Substitutions in an antibody Fv designed against a helix-turn-helix regulator

The target is a helix-turn-helix transcriptional regulator from Enterobacterales.

Target sequence: MDKKYKIIRAREVMNLIGFRARSSFDYFYKDPENHFPAPVNITKSRYGWVSSEVDAWLAERLEARGRNNPGKDA

Starting Fv, numbered sequentially along each chain: VH: QVQLQESGPGLVKPSETLSLTCAVSGYSIAGNSLLGWIRQPPGKGLEWIGSIDDEGNTLYNPSLKSRVTISVDTSKNQFSLKLSSVTAADTAVYYCAGYFHGLPESDNWGQGTLVTVSS VL: QSVLTQPPSVSAAPGQKVTISCSGSSSDFGDDEISWYQQLPGTAPKKLIYDDDFRASGIPDRFSGSKSGTSATLGITGLQTGDEADYYCGTIDITDKWVFGGGTKLEIK

Structure prediction before any mutation:
């Protein structure tokens, strides 16, 4: 299977989902109730997130907003 | 809270083997980790000695590698340094350090232990 | 292996600001995540900055980090006499080796 992955780092993820404090983001992605994608290691000391997984997580939350509050987002 | 603590003899005779242990608490080193030893001779800068990961893969400073052995004991949550054939040039403060996956301030250091090489 | 180069010393007056540079010798410096450490006399190094520009826990915002091209910079504003220390840049490079600069002595005059 010819699959392509783009890895993004914590600062880019934080910008995409609206976090300014690193500690707040760290608590957020580690809380299993948020179902945020787990990071992947590049080396033992370097890690990041798969961009498409972050995008999918966002898309699910946008879809859930539409299901729970139809007509409020007009 | 993760903590690292060096232990071992503070005095080693020339030509003998310096042996130190680092005890880690607050994180399982069998989990995704990179562990290291760093030293600082009096009045000088920081020098990386070597590293070991949770799978046992080692990397050593080329200037020291013939004399260095780093090992890990995951059952005790400890890792160790042996430096053979020491001379006075090996007198330094020795720090253990760990990079622990999933922590945002991921590299953590012990407080250091002075090892003096003297007759 | 990457080589990190720092000036041996810098000085400034209390209340002023200073920058300390850390220059990389290799083309993969841009991939290195630069940390900055403060070492007060007789103590272990204390992390100030990690991943180029994030402040470590409890570090005031008068300490800042940046990286551009082959150079990283530690900025300190509102200098206090307690800031007199040795400052190191460091990284774990892409081959999983700890690498340090030679250190910079900050003198408050």
């Amino acid at each position: 299977m010819d699959k392509k992955y783009k890895i993004i780092r914590a600062r880019e993820v934080m910008n995409l989902i609206g976090f300014r404090a690193r500690s707040s983001f760290d608590y957020f992605y580690k809380d299993p109730e948020n179902h945020f994608p787990a990071p992947v290691n590049i080396t033992k000391s370097r890690y990041g997130w798969v961009s498409s997984e972050v995008d999918a997580w966002l898309a699910e939350r946008l879809e859930a907003r539409g299901r729970n509050n139809p007509g409020k987002d007009a | 809270q993760v903590q690292l603590q060096e232990s071992g003899p503070g005095l080693v005779k020339p030509s003998e083997t310096l042996s130190l242990t680092c005890a880690v608490s607050g994180y399982s080193i069998a989990g995704n980790s990179l562990l290291g030893w760093i030293r600082q001779p009096p009045g000088k800068g920081l020098e990386w000695i070597g590293s070991i990961d949770d799978e046992g893969n080692t990397l050593y400073n080329p200037s020291l590698k013939s004399r260095v052995t780093i090992s890990v004991d995951t059952s005790k949550n400890q890792f160790s340094l042996k430096l053979s054939s020491v001379t006075a040039a090996d007198t330094a403060v020795y720090y253990c350090a760990g990079y622990f996956h999933g922590l945002p301030e991921s590299d953590n250091w012990g407080q250091g232990t002075l090892v003096t090489v003297s007759s | 292996q990457s080589v990190l180069t720092q000036p041996p010393s810098v000085s400034a007056a209390p209340g002023q600001k200073v920058t300390i540079s850390c220059s990389g010798s290799s083309s993969d410096f841009g991939d290195d995540e630069i940390s900055w450490y403060q070492q007060l006399p007789g103590t272990a190094p204390k992390k100030l900055i990690y991943d180029d520009d994030f402040r470590a826990s409890g570090i005031p915002d008068r300490f800042s980090g940046s990286k551009s091209g082959t150079s990283a910079t530690l900025g300190i504003t509102g200098l206090q006499t307690g800031d007199e220390a040795d400052y190191y840049c460091g990284t774990i490079d892409i081959t999983d080796k700890w690498v340090f600069g030679g250190g910079t002595k900050l003198e408050i005059k």

All structures and binding effects described here are computed, not measured.

In step 1, predicted binding is impaired by heavy-chain L34E + Y99D with light-chain F54Q. Hydrophobic side chains become acidic or polar, but neither design docks reliably, so contacts cannot explain the result. The starting design remains the parent.

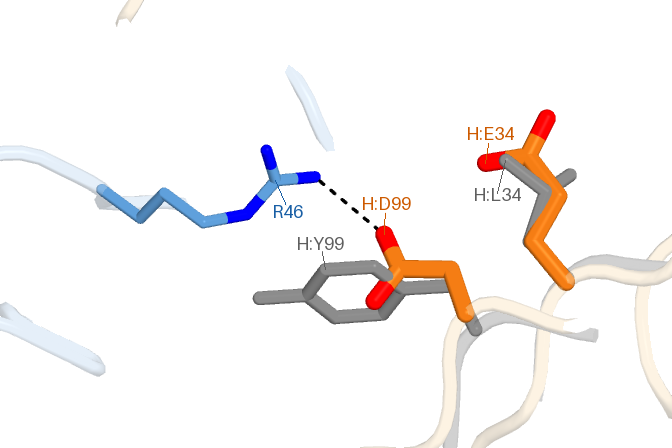
Heavy-chain L34E + Y99D near target Arg46, with the old binder laid onto the new pose (old side chains gray, new orange, target blue). Throughout, dashed lines are the polar contacts of just the one model drawn; the text counts only contacts that most of the models share.

In step 2, light-chain E33Y gives a gain in predicted affinity over the parent. A defined complex emerges, in which the tyrosine, in CDR-L1, lies against target Arg9 and hydrogen-bonds to it and to the target Tyr47 backbone. A ring, which can rest along an arginine, seems to suit this site better than an opposite charge. The variant becomes the parent.

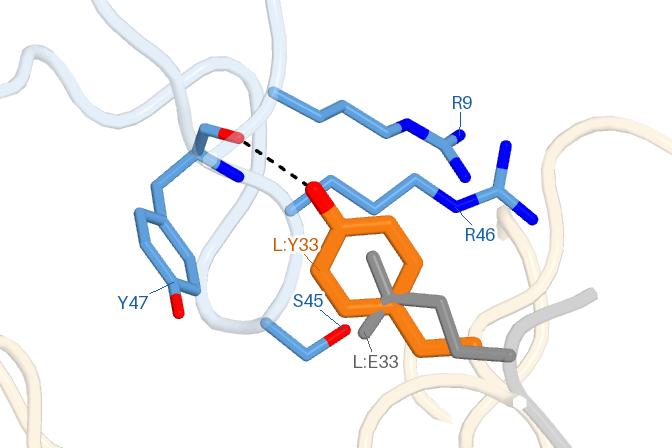
Light-chain E33Y with target Arg9, Arg46 and Tyr47.

With heavy-chain L34R + light-chain Y50H in step 3, the complex is expected to be less stable. The leucine had grazed target Lys44 and the tyrosine target Arg22; now the pose is uncertain. Arginine may be repelled by the lysine, although its effect is not isolated. The parent is kept.

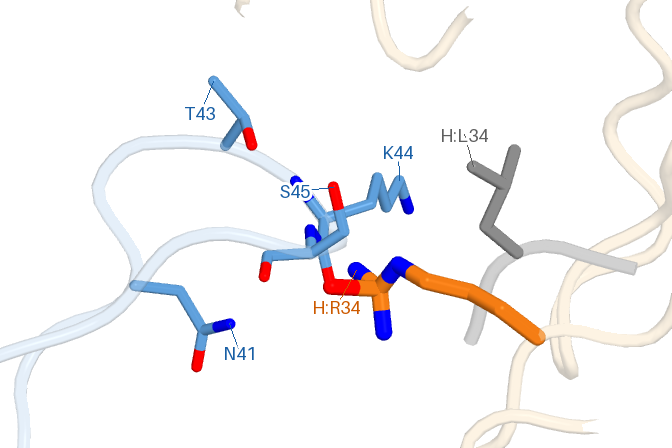
Heavy-chain L34R with target Asn41, Thr43, Lys44 and Ser45.

Step 4 introduces light-chain D53Y, and the modelled consequence for binding is a loss. The CDR-L2 aspartate had formed a salt bridge with target Arg11, and the variant no longer docks convincingly. The charge pair appears to help position the Fv, and the aspartate stays.

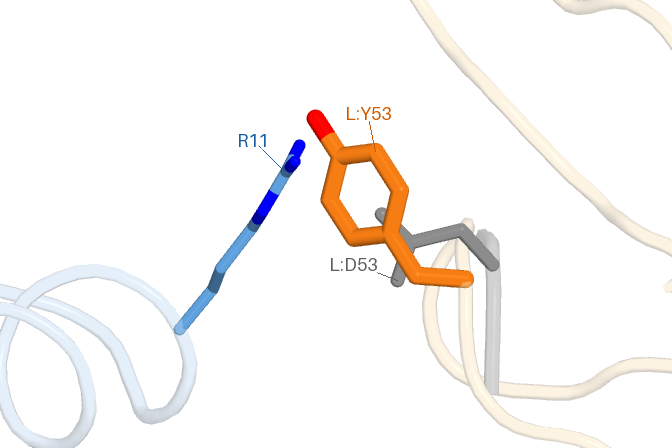
Light-chain D53Y with target Arg11.

In step 5, predicted binding under heavy-chain L34I + light-chain D51T is severely impaired. The leucine had only brushed target Lys44, whereas the aspartate was paired with target Arg22. No reliable pose remains. Losing the charge is the likelier cause, though the two changes are not separated. Neither is retained.

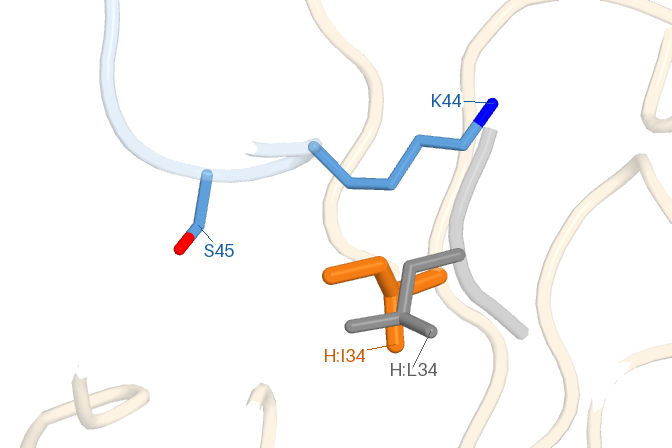
Heavy-chain L34I with target Lys44 and Ser45.

In step 6, the binder carrying light-chain Y33F + Y50W shows about the same computed affinity as the parent. Phenylalanine gives up the hydroxyl's hydrogen bonds but lies against target Arg9, Arg46 and Tyr47, while the framework tryptophan meets target Arg22 more fully. Target Arg9 shifts its hydrogen bond from the backbone of light-chain Asp31 to that of Asp32 and gains a salt bridge with light-chain Asp51. The ring may matter more than the hydroxyl, unless these gains mask a cost. The parent is unchanged.

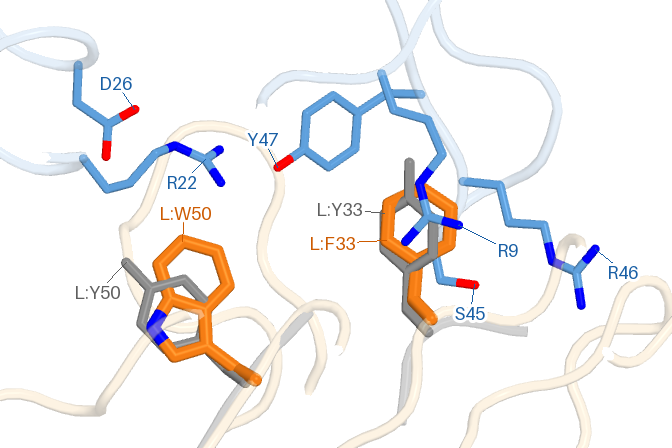
Light-chain Y33F + Y50W with target Arg9, Arg22, Arg46 and Tyr47.

When the binder acquires heavy-chain H101N + light-chain D31P in step 7, the complex is predicted to be more stable. Neither new residue holds a contact, so the histidine's interactions with target Asn41 and Tyr47 disappear, as does the aspartate's backbone hydrogen bond to target Arg9. Elsewhere in CDR-H3, heavy-chain Pro104 settles against target Tyr47, and heavy-chain Glu105 pairs with target Lys30 while approaching the like-charged target Asp26. Heavy-chain Tyr99 and Gly102 lose contacts. This mixed exchange does not clearly explain the gain. Both substitutions are carried forward.

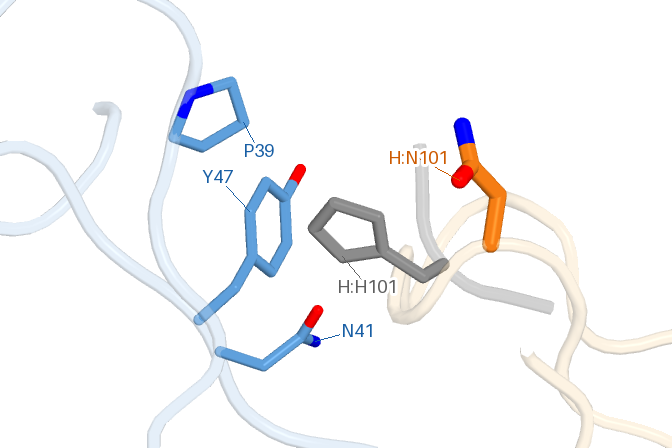
Heavy-chain H101N with target Pro39, Asn41 and Tyr47.

Step 8 combines heavy-chain D54W with light-chain D32H + Y33G, and the result is a large loss in predicted binding. The aspartates had formed salt bridges with target Lys44 and Arg9, respectively, and the tyrosine had rested on target Arg9 and Arg46. Any of these removals could explain why the pose becomes uncertain. The parent stands.

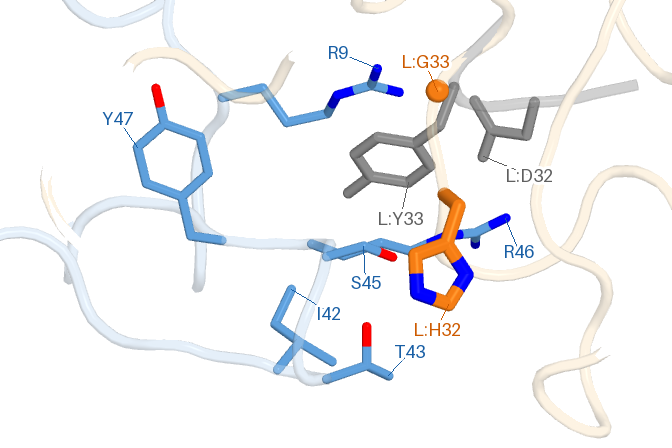
Light-chain D32H + Y33G laid onto the parent's pose, with target Arg9, Arg46 and Tyr47.

In step 9, modelled binding is improved by heavy-chain L59N + Y99F + S106G. Heavy-chain Tyr99 had contacted only target Ser45, whereas phenylalanine also reaches target Lys44 and Tyr47. The other substituted positions make no lasting contact before or after. The heavy-chain Gly102 backbone regains a hydrogen bond to target Lys30, light-chain Asp96 meets target Lys44, and heavy-chain Pro104 and Glu105 disengage. A better-seated ring is a plausible cause, though the glycine may also reshape CDR-H3. This variant becomes the parent.

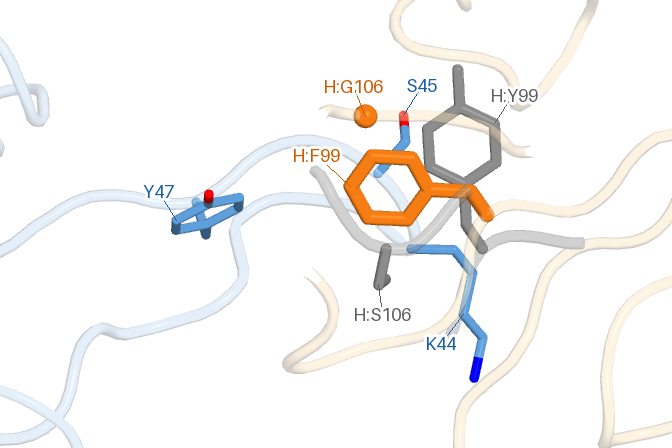
Heavy-chain Y99F + S106G with target Lys44, Ser45 and Tyr47.

In step 10, heavy-chain F99Y + light-chain Y33E causes a large loss of computed affinity relative to the parent. The restored tyrosine hydrogen-bonds to the target Ser45 backbone, and the glutamate pairs with target Arg46. However, both positions lose target Tyr47, and the glutamate also leaves target Arg9. The new polar bonds apparently cannot replace the ring contacts, and the parent is kept.

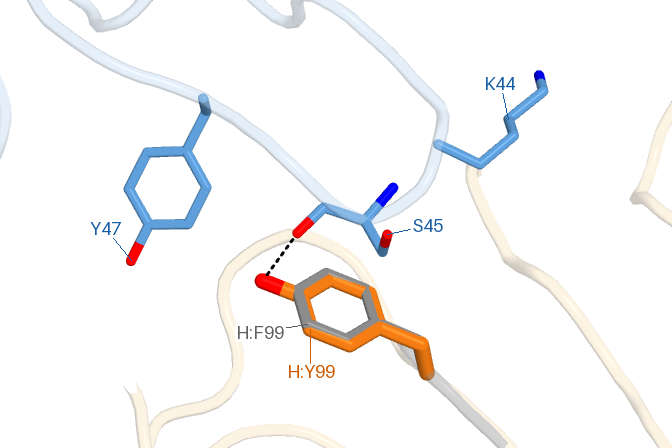
Heavy-chain F99Y with target Lys44, Ser45 and Tyr47.

With light-chain Y33E + D51E + F54Q in step 11, the complex is expected to be far less stable. Light-chain Glu51 preserves the salt bridge to target Arg22. Light-chain Glu33 pairs with target Arg9 but loses target Arg46 and Tyr47, and light-chain Asp52 gives up its own bridge to that same Arg9. Glutamine only skims the patch of target Arg11, Met14 and Arg22 that phenylalanine had covered. Reduced aromatic contact probably contributes, and the variant is dropped.

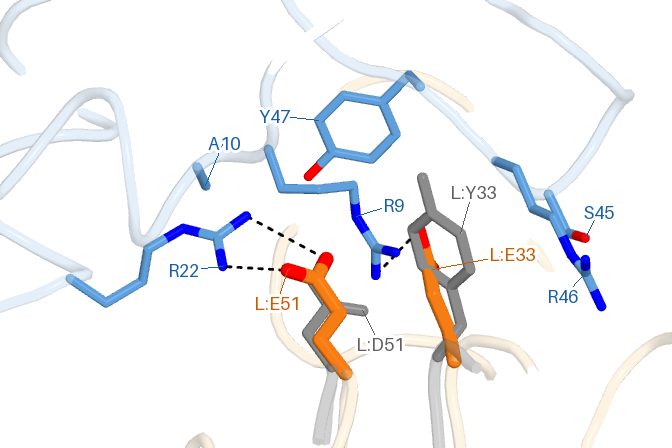
Light-chain Y33E + D51E with target Arg9, Arg22, Arg46 and Tyr47.

Step 12 introduces heavy-chain E55D + light-chain Y33W, and the predicted consequence for binding is a gain. The shorter CDR-H2 acid keeps its salt bridge with target Lys44. Tryptophan still lies against target Arg9 and Arg46, and trades a hydrogen bond to the target Tyr47 backbone for packing against that residue. Its broader ring may fill the site better, although neither change is tested alone. Both pass into the parent.

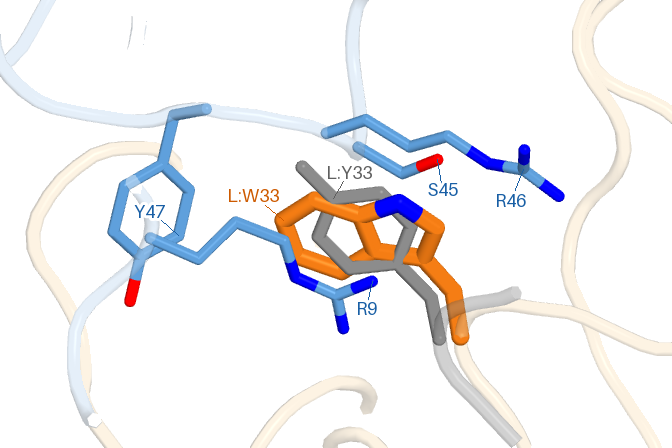
Light-chain Y33W with target Arg9, Arg46 and Tyr47.

In step 13, predicted binding under heavy-chain F99D + light-chain D53Y is greatly impaired. The ring that met target Lys44, Ser45 and Tyr47 is removed along with the acid that paired with target Arg11, and docking becomes unreliable. D53Y is already unfavorable in step 4, so the share due to F99D is unclear. Neither is kept.

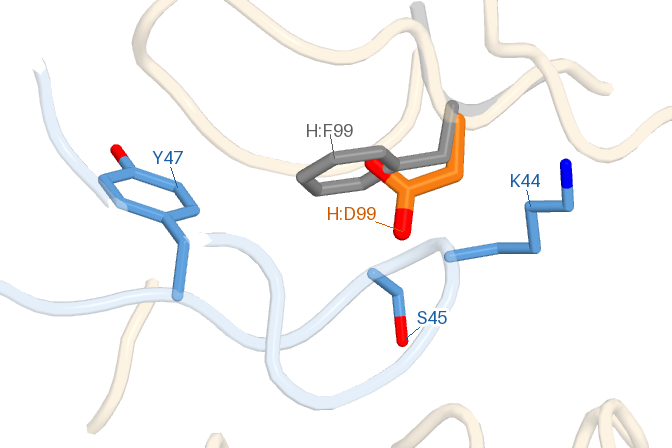
Heavy-chain F99D laid onto the parent's pose, with target Lys44, Ser45 and Tyr47.

In step 14, the binder carrying heavy-chain A30S shows essentially no change in modelled affinity. Neither side chain at this CDR-H1 position engages the target, which probably explains the tolerance, although light-chain Asp53 lies less closely against target Arg11. The parent is unchanged.

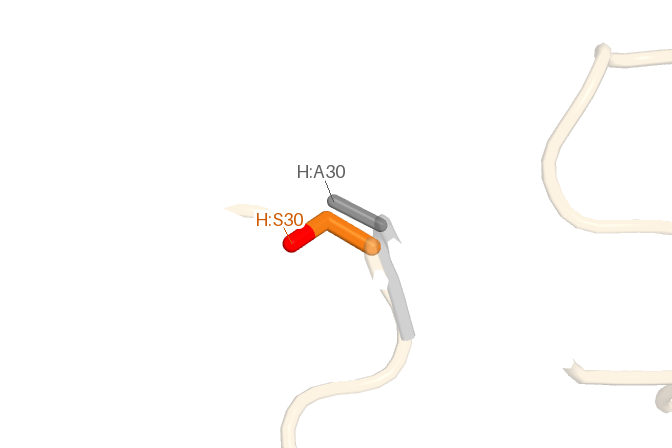
Heavy-chain A30S, with no target residue near enough to draw.

Given heavy-chain D53A in step 15, the complex is predicted to be about as stable as before. The aspartate had rested against target Lys44, which alanine scarcely reaches, and heavy-chain Asp55 loses its salt bridge to that lysine. The lysine's other partners may suffice. The substitution is not adopted.

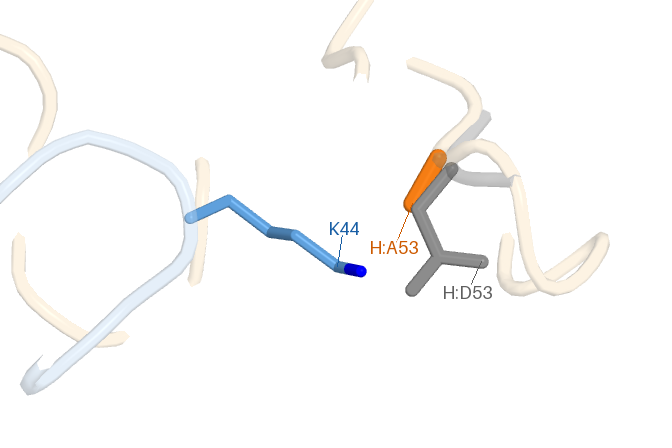
Heavy-chain D53A with target Lys44.

Step 16 pairs heavy-chain F99Y + light-chain W33E, and the outcome is a large loss in computed binding. Tyrosine again exchanges contact with target Tyr47 for a hydrogen bond to the target Ser45 backbone. Glutamate leaves target Tyr47 and only grazes target Arg9 and Arg46, while light-chain Thr91 and Ile94 release the latter arginine. The tryptophan may therefore also support neighboring contacts. The parent stands.

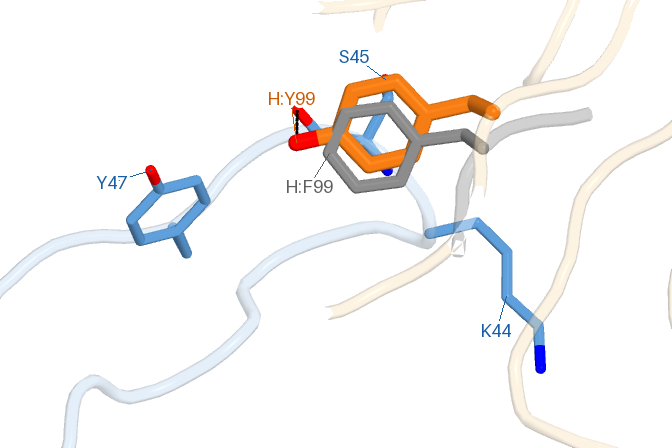
Heavy-chain F99Y with target Lys44, Ser45 and Tyr47.

In step 17, predicted binding is severely impaired by light-chain W33E + D52N. Glutamate takes over the salt bridge to target Arg9 that the asparagine cannot make, and still touches target Arg46. The tryptophan's contact with target Tyr47 is lost, as is the hydrogen bond from light-chain Thr91 to target Arg46. Relocating the charge seems not to compensate for the missing ring, and the parent is retained.

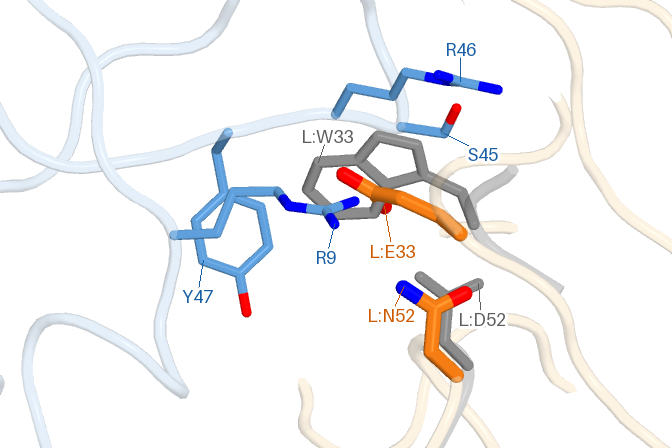
Light-chain W33E + D52N with target Arg9, Arg46 and Tyr47.

The best design overall is that of step 12, which differs from the start by heavy-chain E55D + L59N + Y99F + H101N + S106G and light-chain D31P + E33W. It is predicted to bind far better than the starting Fv, through a confidently modelled interface.

Final sequence: VH: QVQLQESGPGLVKPSETLSLTCAVSGYSIAGNSLLGWIRQPPGKGLEWIGSIDDDGNTNYNPSLKSRVTISVDTSKNQFSLKLSSVTAADTAVYYCAGFFNGLPEGDNWGQGTLVTVSS VL: QSVLTQPPSVSAAPGQKVTISCSGSSSDFGPDWISWYQQLPGTAPKKLIYDDDFRASGIPDRFSGSKSGTSATLGITGLQTGDEADYYCGTIDITDKWVFGGGTKLEIK

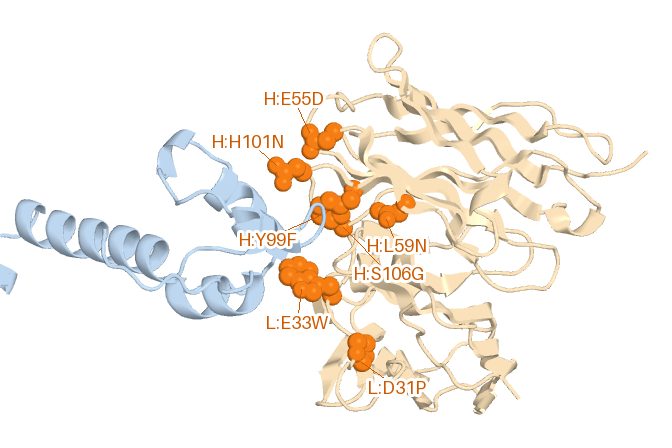
The final complex, with the target pale blue, the binder pale orange and side chains that differ from the start as orange spheres.

Against this basic surface, the predictions favor aromatic rings supported by well-placed acids. Light-chain position 33 calls for a ring against target Arg9, Arg46 and Tyr47, with tryptophan in the best design. Phenylalanine appears suited to heavy-chain position 99, against target Lys44, Ser45 and Tyr47, and to light-chain position 54, against target Ala10, Arg11, Met14 and Arg22, although neither position is varied alone.

The favored acids are light-chain Asp32 and Asp52 for target Arg9, light-chain Asp51 for target Arg22, heavy-chain Asp54 for target Lys44 and, with the most direct support, light-chain Asp53 for target Arg11. Light-chain Thr91, Ile92 and Ile94 complete the site around target Arg46, while heavy-chain positions 30 and 53 tolerate the small residues tried. The predictions argue against neutralizing the favored acids, against trading the rings for acidic, polar or very small residues even when a new salt bridge results, and, more tentatively, against placing positive charge beside target Lys44.